# Reading a minibinder's interface with TsaE

The surface this binder covers on TsaE, a tRNA threonylcarbamoyladenosine biosynthesis protein from a Bacteroidota bacterium, spans strands, short helices and loops. It mixes nonpolar side chains with charged ones. The 91-residue minibinder meets it mainly through its first strand and first helix.

Target sequence: MEFKFETVTHSPEETFKLGEQFSKYLKPGAVVAFWGDLGTGKTVMIKGICSGLKIDAADVTSPSFTVMNLYTGELPVYHFDFYRIESFEDVLAFDLEDYFYGDGVSLIEWAERIKPYLPEDVIPVVMNRLKPEHRRSENDRSISIGNLTPSVLEALKKGRP

Starting binder sequence: MIRLLKDEVVEVRDGDERLLVFIQKVRDRDGKIKYRVAIVELDEDATEADIQLLDLMQPKLKFVYFDTLEELEEYVKENAGEAVKYVEKLR

Co-folded model of the target and the binder:
């Protein structure tokens, strides 16, 4: 996988800080697609991204029932959670192109449920717990960010916590 | 818009090569049923995270389209051998 950034975070605070750092490189039309099981820290990282875009992290909650929350900071943020979506047909009701090609940033939890509808320039974020033999604590998370430009990748590497 | 009806994502070996194969049944913009496949060579050291990143990047993949399941089956048999057994799941 070319142009990917990988790191390990050791606490929710580090995951939040990574989100804040990553937000610097999100421009209008950016779509960030999260993959990871419950408890891997997707919402923590999304809170960090939102904080970096001048949205109060306390206002950020996963919209599992409403499917989408809108926040407005430096840019509009369209926070999706497709946890409850059972088929790709159900997704068509949301006119996703209006958000993905619009003026804001889309942050998508459970993005694998809509993967054929993600744009080509999607920024995937894969979050996993480390295997017991590789981790130092239960709070360790492996975080991989793909489909980056070379300049963004280099900037993220220099800003590693 | 193309609608995804069925999606099989499988890793298979073809000799020493690791292949990730996306085998799909779709409905095209005209309402016609089509079958398509994308085959990605994985690096020897590719991880589960790399596979998960690729799965989220399906729209960037190069799909080959067929009008019939039988045409898809022949292509997969020739180009991704062991993955051909997953073609029947699209029926």
């Amino acid at each position: 996988m070319e142009f990917k950034f990988e790191t390990v975070t050791h606490s929710p605070e580090e995951t939040f800080k990574l989100g804040e750092q990553f937000s610097k490189y999100l421009k209008p039309g950016a779509v960030v697609a999260f993959w990871g099981d419950l408890g891997t820290g997707k919402t923590v990282m999304i809170k960090g991204i939102c904080s970096g875009l001048k949205i109060d992290a306390a206002d950020v909650t996963s919209p599992s029932f409403t499917v989408m929350n809108l926040y407005t900071g430096e840019l509009p943020v369209y926070h999706f959670d497709f946890y409850r979506i059972e088929s790709f047909e159900d997704v068509l009701a949301f006119d996703l192109e209006d958000y993905f090609y619009g003026d804001g940033v889309s942050l998508i939890e459970w993005a694998e449920r809509i993967k054929p509808y993600l744009p080509e320039d999607v920024i995937p974020v894969v979050m996993n717990r480390l295997k017991p033999e590789h981790r130092r604590s239960e709070n360790d998370r492996s975080i991989s960010i793909g489909n980056l430009t070379p300049s963004v990748l280099e900037a993220l590497k220099k800003g590693r916590p | 818009m193309i609608r995804l009806l069925k999606d099989e994502v499988v890793e298979v070996r073809d000799g020493d090569e690791r292949l990730l194969v996306f085998i799909q049944k779709v409905r095209d913009r005209d309402g016609k049923i089509k079958y398509r496949v994308a085959i990605v060579e994985l690096d020897e050291d590719a991880t589960e995270a790399d596979i998960q990143l690729l799965d989220l990047m399906q729209p960037k993949l190069k799909f080959v389209y067929f009008d019939t399941l039988e045409e898809l089956e022949e292509y997969v048999k020739e180009n991704a051998g062991e993955a051909v057994k997953y073609v029947e799941k699209l029926r």

All structures and binding effects here come from computation, not experiment. Each mutant is built on the baseline, the best design so far, and compared with it.

## 1. L4V, P59A and Y65M

What happens when L4V, P59A and Y65M enter the starting design?

The mutant is predicted to bind more tightly and becomes the baseline. On the first strand, Val4 keeps leucine's contacts with the target's Phe88 and Pro116 and adds a backbone hydrogen bond to Tyr117. In the first helix, Ala59 still meets target Pro119 and Glu120 but gives up Leu118. Position 65 makes no lasting contact either way. Binder Asp55 and Leu56 gain target Trp35, so slight reseating may help, though no single replacement can take the credit.

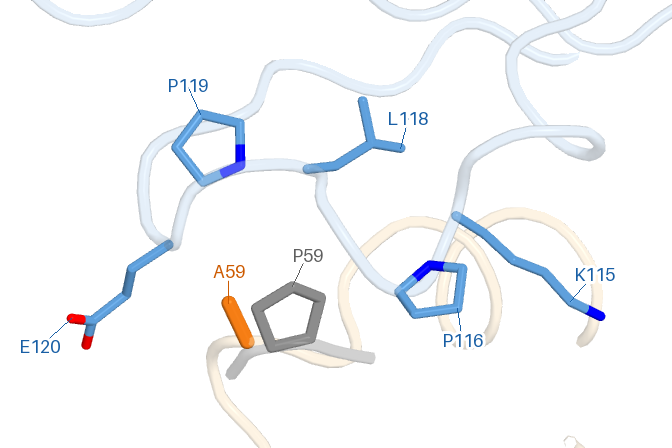
P59A near target Lys115, Pro116, Leu118, Pro119 and Glu120, with the old side chain gray, the new one orange and target residues blue. Only one of the repeated predictions is pictured each time, with dashes for its possible hydrogen bonds; some don't hold up in repeat predictions, and the text doesn't count them.

## 2. M1V, D7N, V9E and Q52E

How does the binder respond to M1V, D7N, V9E and Q52E?

Together they are predicted to weaken binding greatly, leaving no reliable pose. Binder Met1 and Val9 only graze the target in the baseline. D7N, however, removes the charge that pairs with target Lys115, while Q52E puts a charge where glutamine lies against target Trp35 and Val126. Either could be costly.

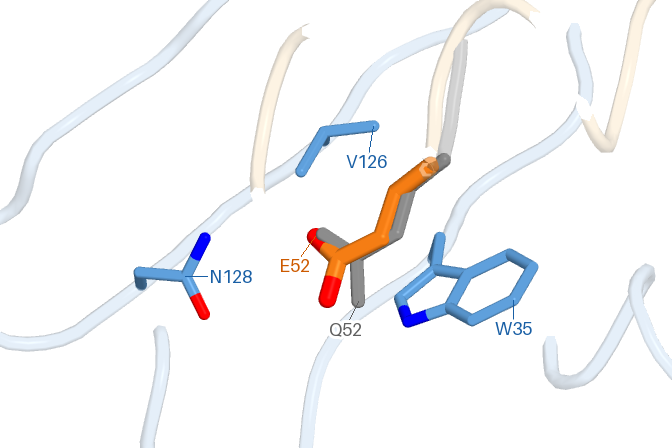
Q52E beside target Trp35, Val126 and Asn128.

## 3. D7L, Q52M, M57K and A59V

What follows from D7L, Q52M, M57K and A59V?

This mutant comes out far behind in the prediction, and its placement is uncertain. Leu7 cannot form aspartate's salt bridge, and Lys57 brings charge to where methionine rests on target Pro124 and Asn147. Met52 loses a polar amide, while branched Val59 suits a helix less well than alanine. Their separate effects are unknown.

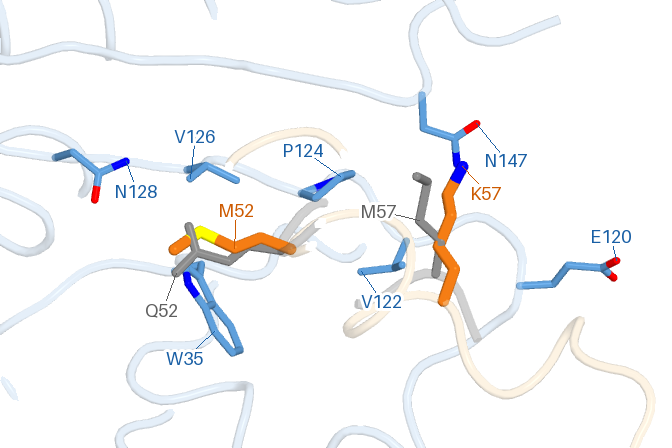
M57K and Q52M with target Trp35, Pro124, Val126 and Asn147 among the surrounding residues.

## 4. V4L, L5H, L53T and A59H

Where do V4L, L5H, L53T and A59H leave the design?

It is far inferior by the score, with no dependable binding arrangement. Baseline Leu53 reaches target Lys4, Pro124, Val126 and Ser144, and the shorter, polar threonine probably covers that patch poorly. The other replacements restore the starting leucine at 4, alter Leu5 beside target Glu89, and enlarge position 59.

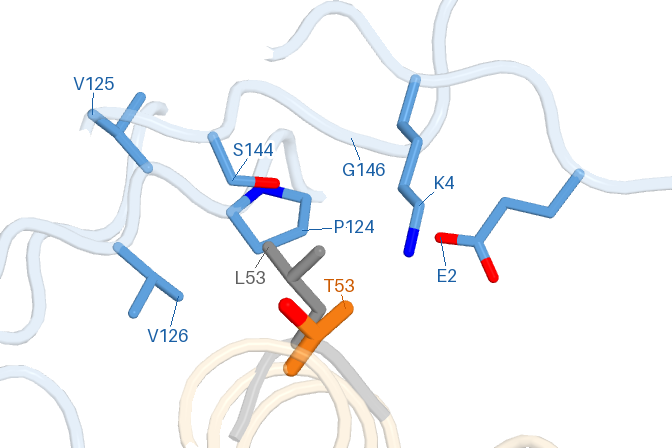
L53T near target Lys4, Pro124, Val126 and Ser144.

## 5. A49R, D50T, Q52V and M57Q

What is the effect of A49R, D50T, Q52V and M57Q, all in the first helix?

They are predicted to diminish binding sharply, and the complex cannot be modelled with confidence. Thr50 gives up the charge behind a salt bridge to target Lys4, and Arg49 puts a long cation near target Val126. Val52 shortens the reach toward target Trp35, while Gln57 offers target Pro124 a more polar partner.

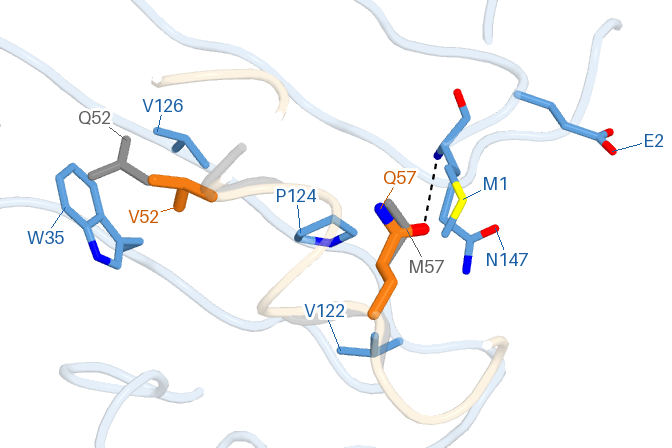
M57Q and Q52V near target Trp35, Pro124, Val126 and Asn147.

## 6. M1H, D50E and L54E

How do M1H, D50E and L54E compare with the baseline?

The mutant is predicted to bind much more weakly. Binder His1 skims target Glu97, as methionine does. Glu50 retains the salt bridge to target Lys4 and stays near the like-charged Glu6, while Glu54 gains contact with the target's Met1. These contacts do not explain the drop, though extra negative charge near Glu6 might contribute.

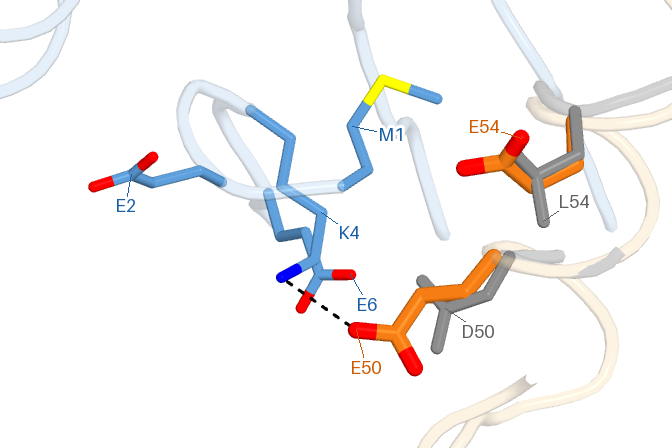
D50E and L54E beside target Met1, Glu2, Lys4 and Glu6.

## 7. L53F, M57D and A59L

What do L53F, M57D and A59L do along the helix?

Predicted binding weakens severely, and no trustworthy pose emerges. Binder Leu53 and Met57 both lie against target Pro124 in the baseline. A rigid phenyl ring may fit there badly, and aspartate is expensive to shield from water. Leu59 also adds bulk near target Pro119 and Glu120.

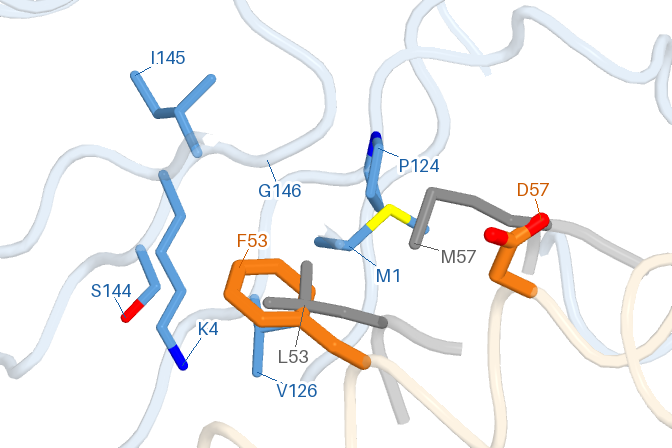
L53F and M57D near target Lys4, Pro124, Val126 and Ser144.

## 8. D50N, A59N and K60L

How does the design fare with D50N, A59N and K60L?

It falls far behind in the prediction, without a well-defined position on the target. Asn50 cannot form the salt bridge to target Lys4. Leu60 lacks the amine of a lysine that lies by target Glu120 and hydrogen-bonds to Asn147. Asparagine at 59 is also a poorer helix former than alanine. The losses may add up.

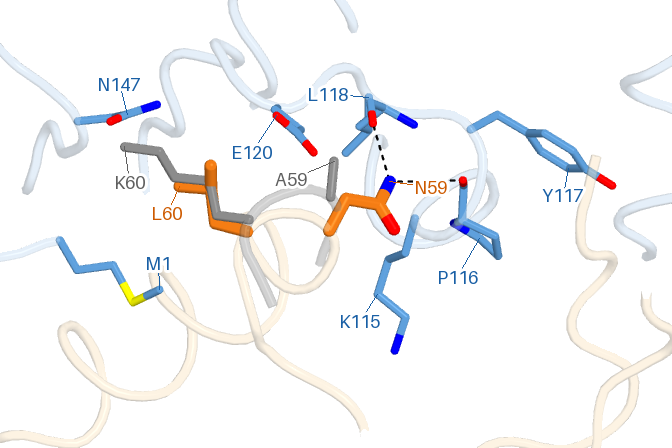
A59N and K60L with target Leu118, Glu120 and Asn147 among the nearby residues.

## 9. Q52F, L56F and M57K

What results from combining Q52F, L56F and M57K?

Much weaker binding is predicted, and the docking is unresolved. Baseline Leu56 nestles among target Ala33, Trp35, Ala111, Glu112, Leu118 and Pro124. Phenylalanine may overfill that site, especially with another ring a turn away at 52. Lys57 again places charge near target Pro124.

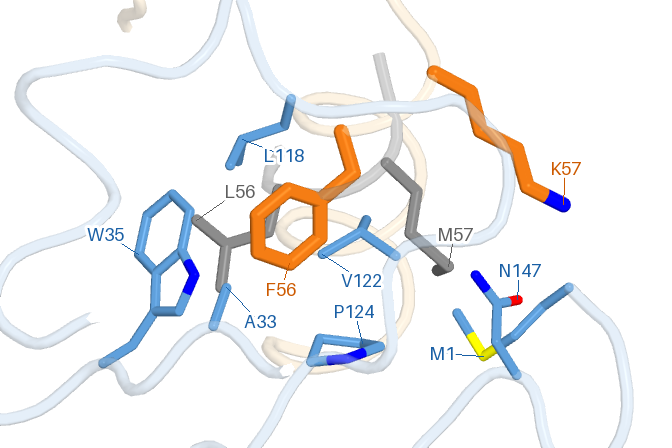
L56F and M57K near target Ala33, Trp35, Leu118, Pro124 and Asn147.

## 10. M1Q, Q52V, L53Y and L56N

What becomes of the interface with M1Q, Q52V, L53Y and L56N?

These replacements are predicted to diminish binding greatly, and no convincing complex forms in the model. Position 1 is peripheral, but the other three cover the target's Trp35, Pro124 and Val126 in the baseline. Asn56 would bring an amide into largely nonpolar surroundings, and Tyr53 needs more room than leucine.

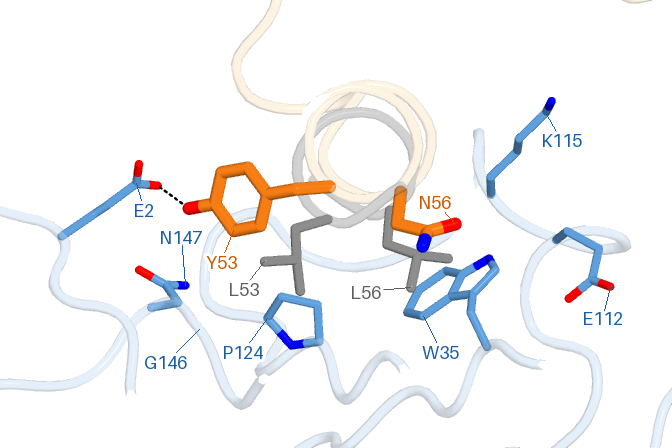
L56N and L53Y near target Trp35, Glu112, Lys115 and Pro124.

## 11. M1H, A49V, D55E and V84A

What changes with M1H, A49V, D55E and V84A?

This set is predicted to boost binding, and all four replacements join the baseline. Val49 settles against target Val126, which alanine only brushes. Glu55 keeps the contact with target Trp35 and the salt bridge to Lys115. His1 remains marginal, and position 84 stays off the interface.

Elsewhere, binder Gln58 gains target Lys115 and Pro116, Asp7 loses its salt bridge, and Leu56 loses target Ala33 and Glu112. The added nonpolar contact at 49 is a plausible contributor, but it is not isolated. Since M1H appears here too, D50E and L54E are the likelier liabilities in mutant 6.

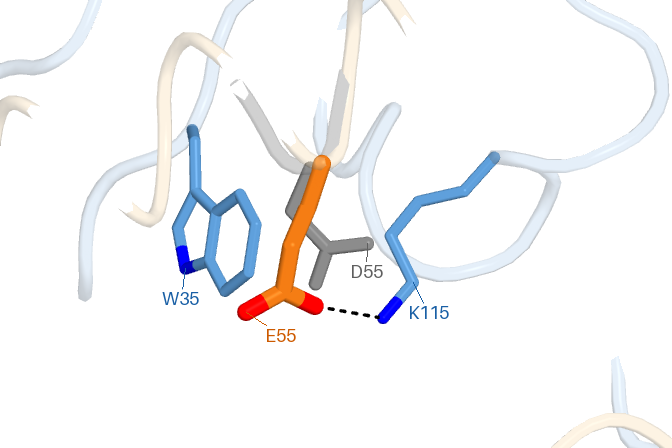
D55E beside target Trp35 and Lys115.

## 12. D7W, Q24Y and K77R

How does the score respond to D7W, Q24Y and K77R?

The mutant is inferior by the score. Trp7 keeps aspartate's contacts with target Phe88 and Pro116 and adds Lys115. On the second strand, Tyr24 leans on target Pro116, while Arg77 stays clear of the target. Binder Gln58 loses Pro116, so the new rings may displace an existing contact.

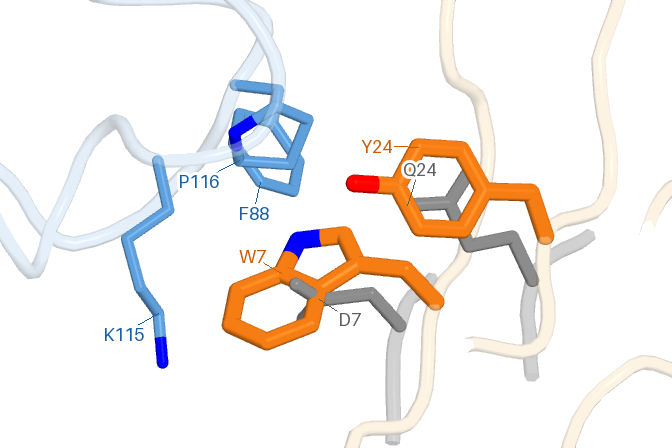
D7W and Q24Y around target Phe88, Lys115 and Pro116.

## 13. V4I, D7Y, V49A and L53M

What comes of V4I, D7Y, V49A and L53M?

They are predicted to weaken binding substantially. Ile4 keeps the backbone hydrogen bond but no longer packs against target Phe88 or Tyr117, and Ala49 mostly withdraws from target Val126. Tyr7 adds target Lys115. Met53 trades target Lys4 for Ser144, Ile145 and Gly146. The new contacts apparently fail to make up for the fit of the two valines and the leucine.

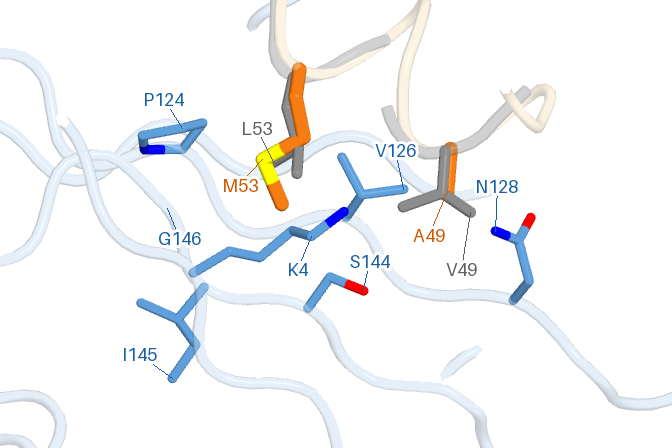
L53M and V49A near target Lys4, Pro124, Val126, Ser144, Ile145 and Gly146.

## 14. D7E, V49A, Q58P and M65Y

Where does a mutant carrying D7E, V49A, Q58P and M65Y stand?

It comes out behind in the prediction. Glu7 forms a salt bridge with target Lys115 but loses Pro116, and Ala49 again loosens the contact with Val126. Pro58 exchanges target Lys115 for Leu118, and Tyr65 makes no persistent contact. Proline may distort the helix end, since binder Ala59 loses target Pro119 and Lys60 loses Glu120.

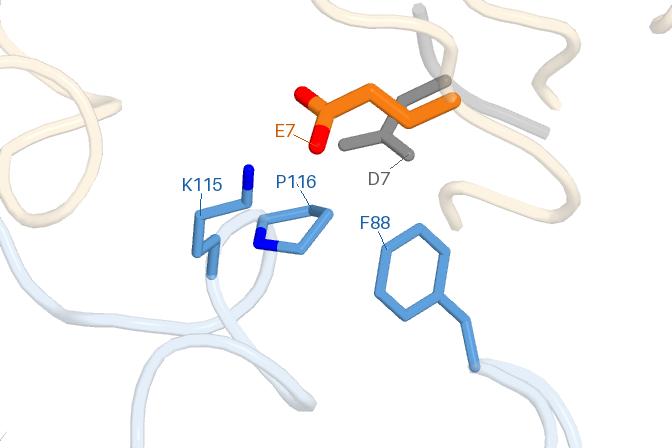
D7E beside target Phe88, Lys115 and Pro116.

## 15. Q52F, L56Q and Q58R

How well are Q52F, L56Q and Q58R accommodated?

The prediction puts this mutant far behind and cannot place it reliably. Gln56 brings polarity to leucine's site among target Trp35, Ala111, Leu118 and Pro124. Phe52 adds bulk beside target Trp35, and Arg58 could repel target Lys115.

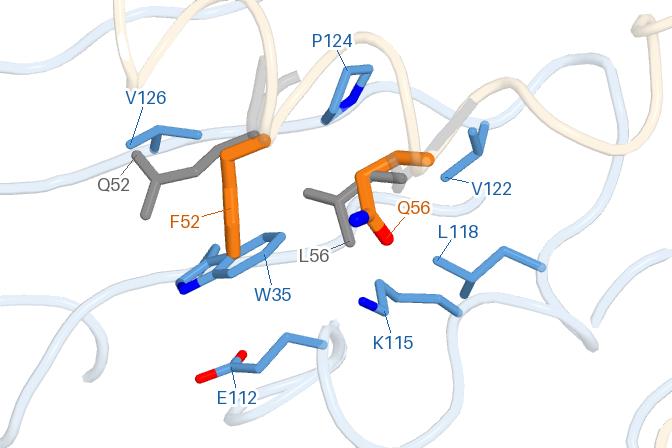
L56Q and Q52F, with the mutant laid onto the baseline's pose, near target Trp35, Leu118, Pro124 and Val126.

## 16. Q24Y, D43P and K77R

What difference do Q24Y, D43P and K77R make?

Predicted binding is essentially unchanged, so the baseline stays. Tyr24 again rests on target Pro116, and binder Leu56 regains target Ala33. Neither Pro43, in a loop, nor Arg77 engages the target. Because mutant 12 shares Q24Y and K77R, D7W is the likely cause of its decline, unless D43P compensates here.

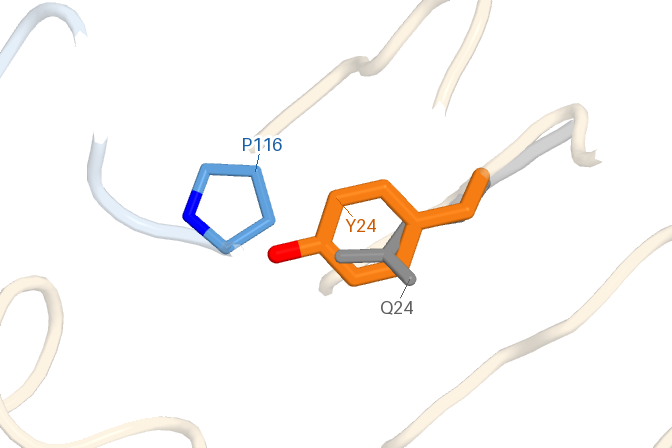
Q24Y beside target Pro116.

## What the predictions favor on TsaE

The best design is mutant 11, which carries M1H, L4V, A49V, D55E, P59A, Y65M and V84A. It is far superior to the start by the score, and its interface is modelled with confidence.

Final binder sequence: HIRVLKDEVVEVRDGDERLLVFIQKVRDRDGKIKYRVAIVELDEDATEVDIQLLELMQAKLKFVMFDTLEELEEYVKENAGEAAKYVEKLR

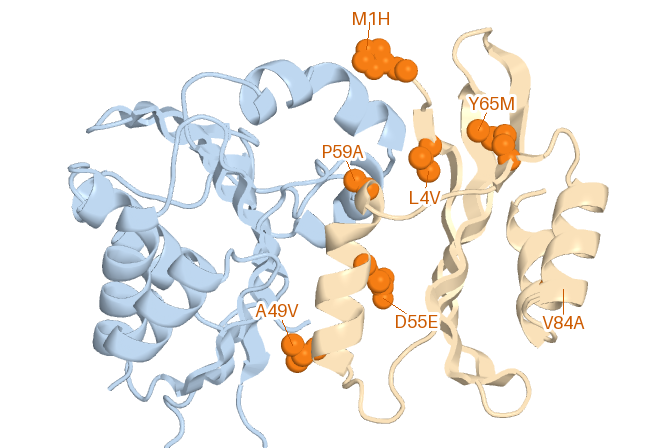
The final complex, with the target pale blue, the binder pale orange and side chains that differ from the start as orange spheres.

The predictions favor a helix that covers the target's Trp35, Pro124 and Val126 with moderately sized side chains: Val49, Leu53, Leu56 and Met57, alongside the neutral amide of Gln52. Around these, binder Asp50 and Glu55 supply negative charge to target Lys4 and Lys115. Gln58, a small Ala59 and Lys60 follow the target from Lys115 to Glu120. On the strand, a compact Val4 and a short Asp7 meet target Phe88 and Pro116, with Val4's backbone hydrogen-bonded to Tyr117.

The patterns to avoid are aromatic rings at binder positions 7, 52, 53 and 56, polar side chains at 53, 56 and 57, proline at 58, larger residues at 59, and loss of the charge at 50. Because the replacements come in groups, these preferences are inferences. They suggest that this surface rewards a close fit more than additional contacts.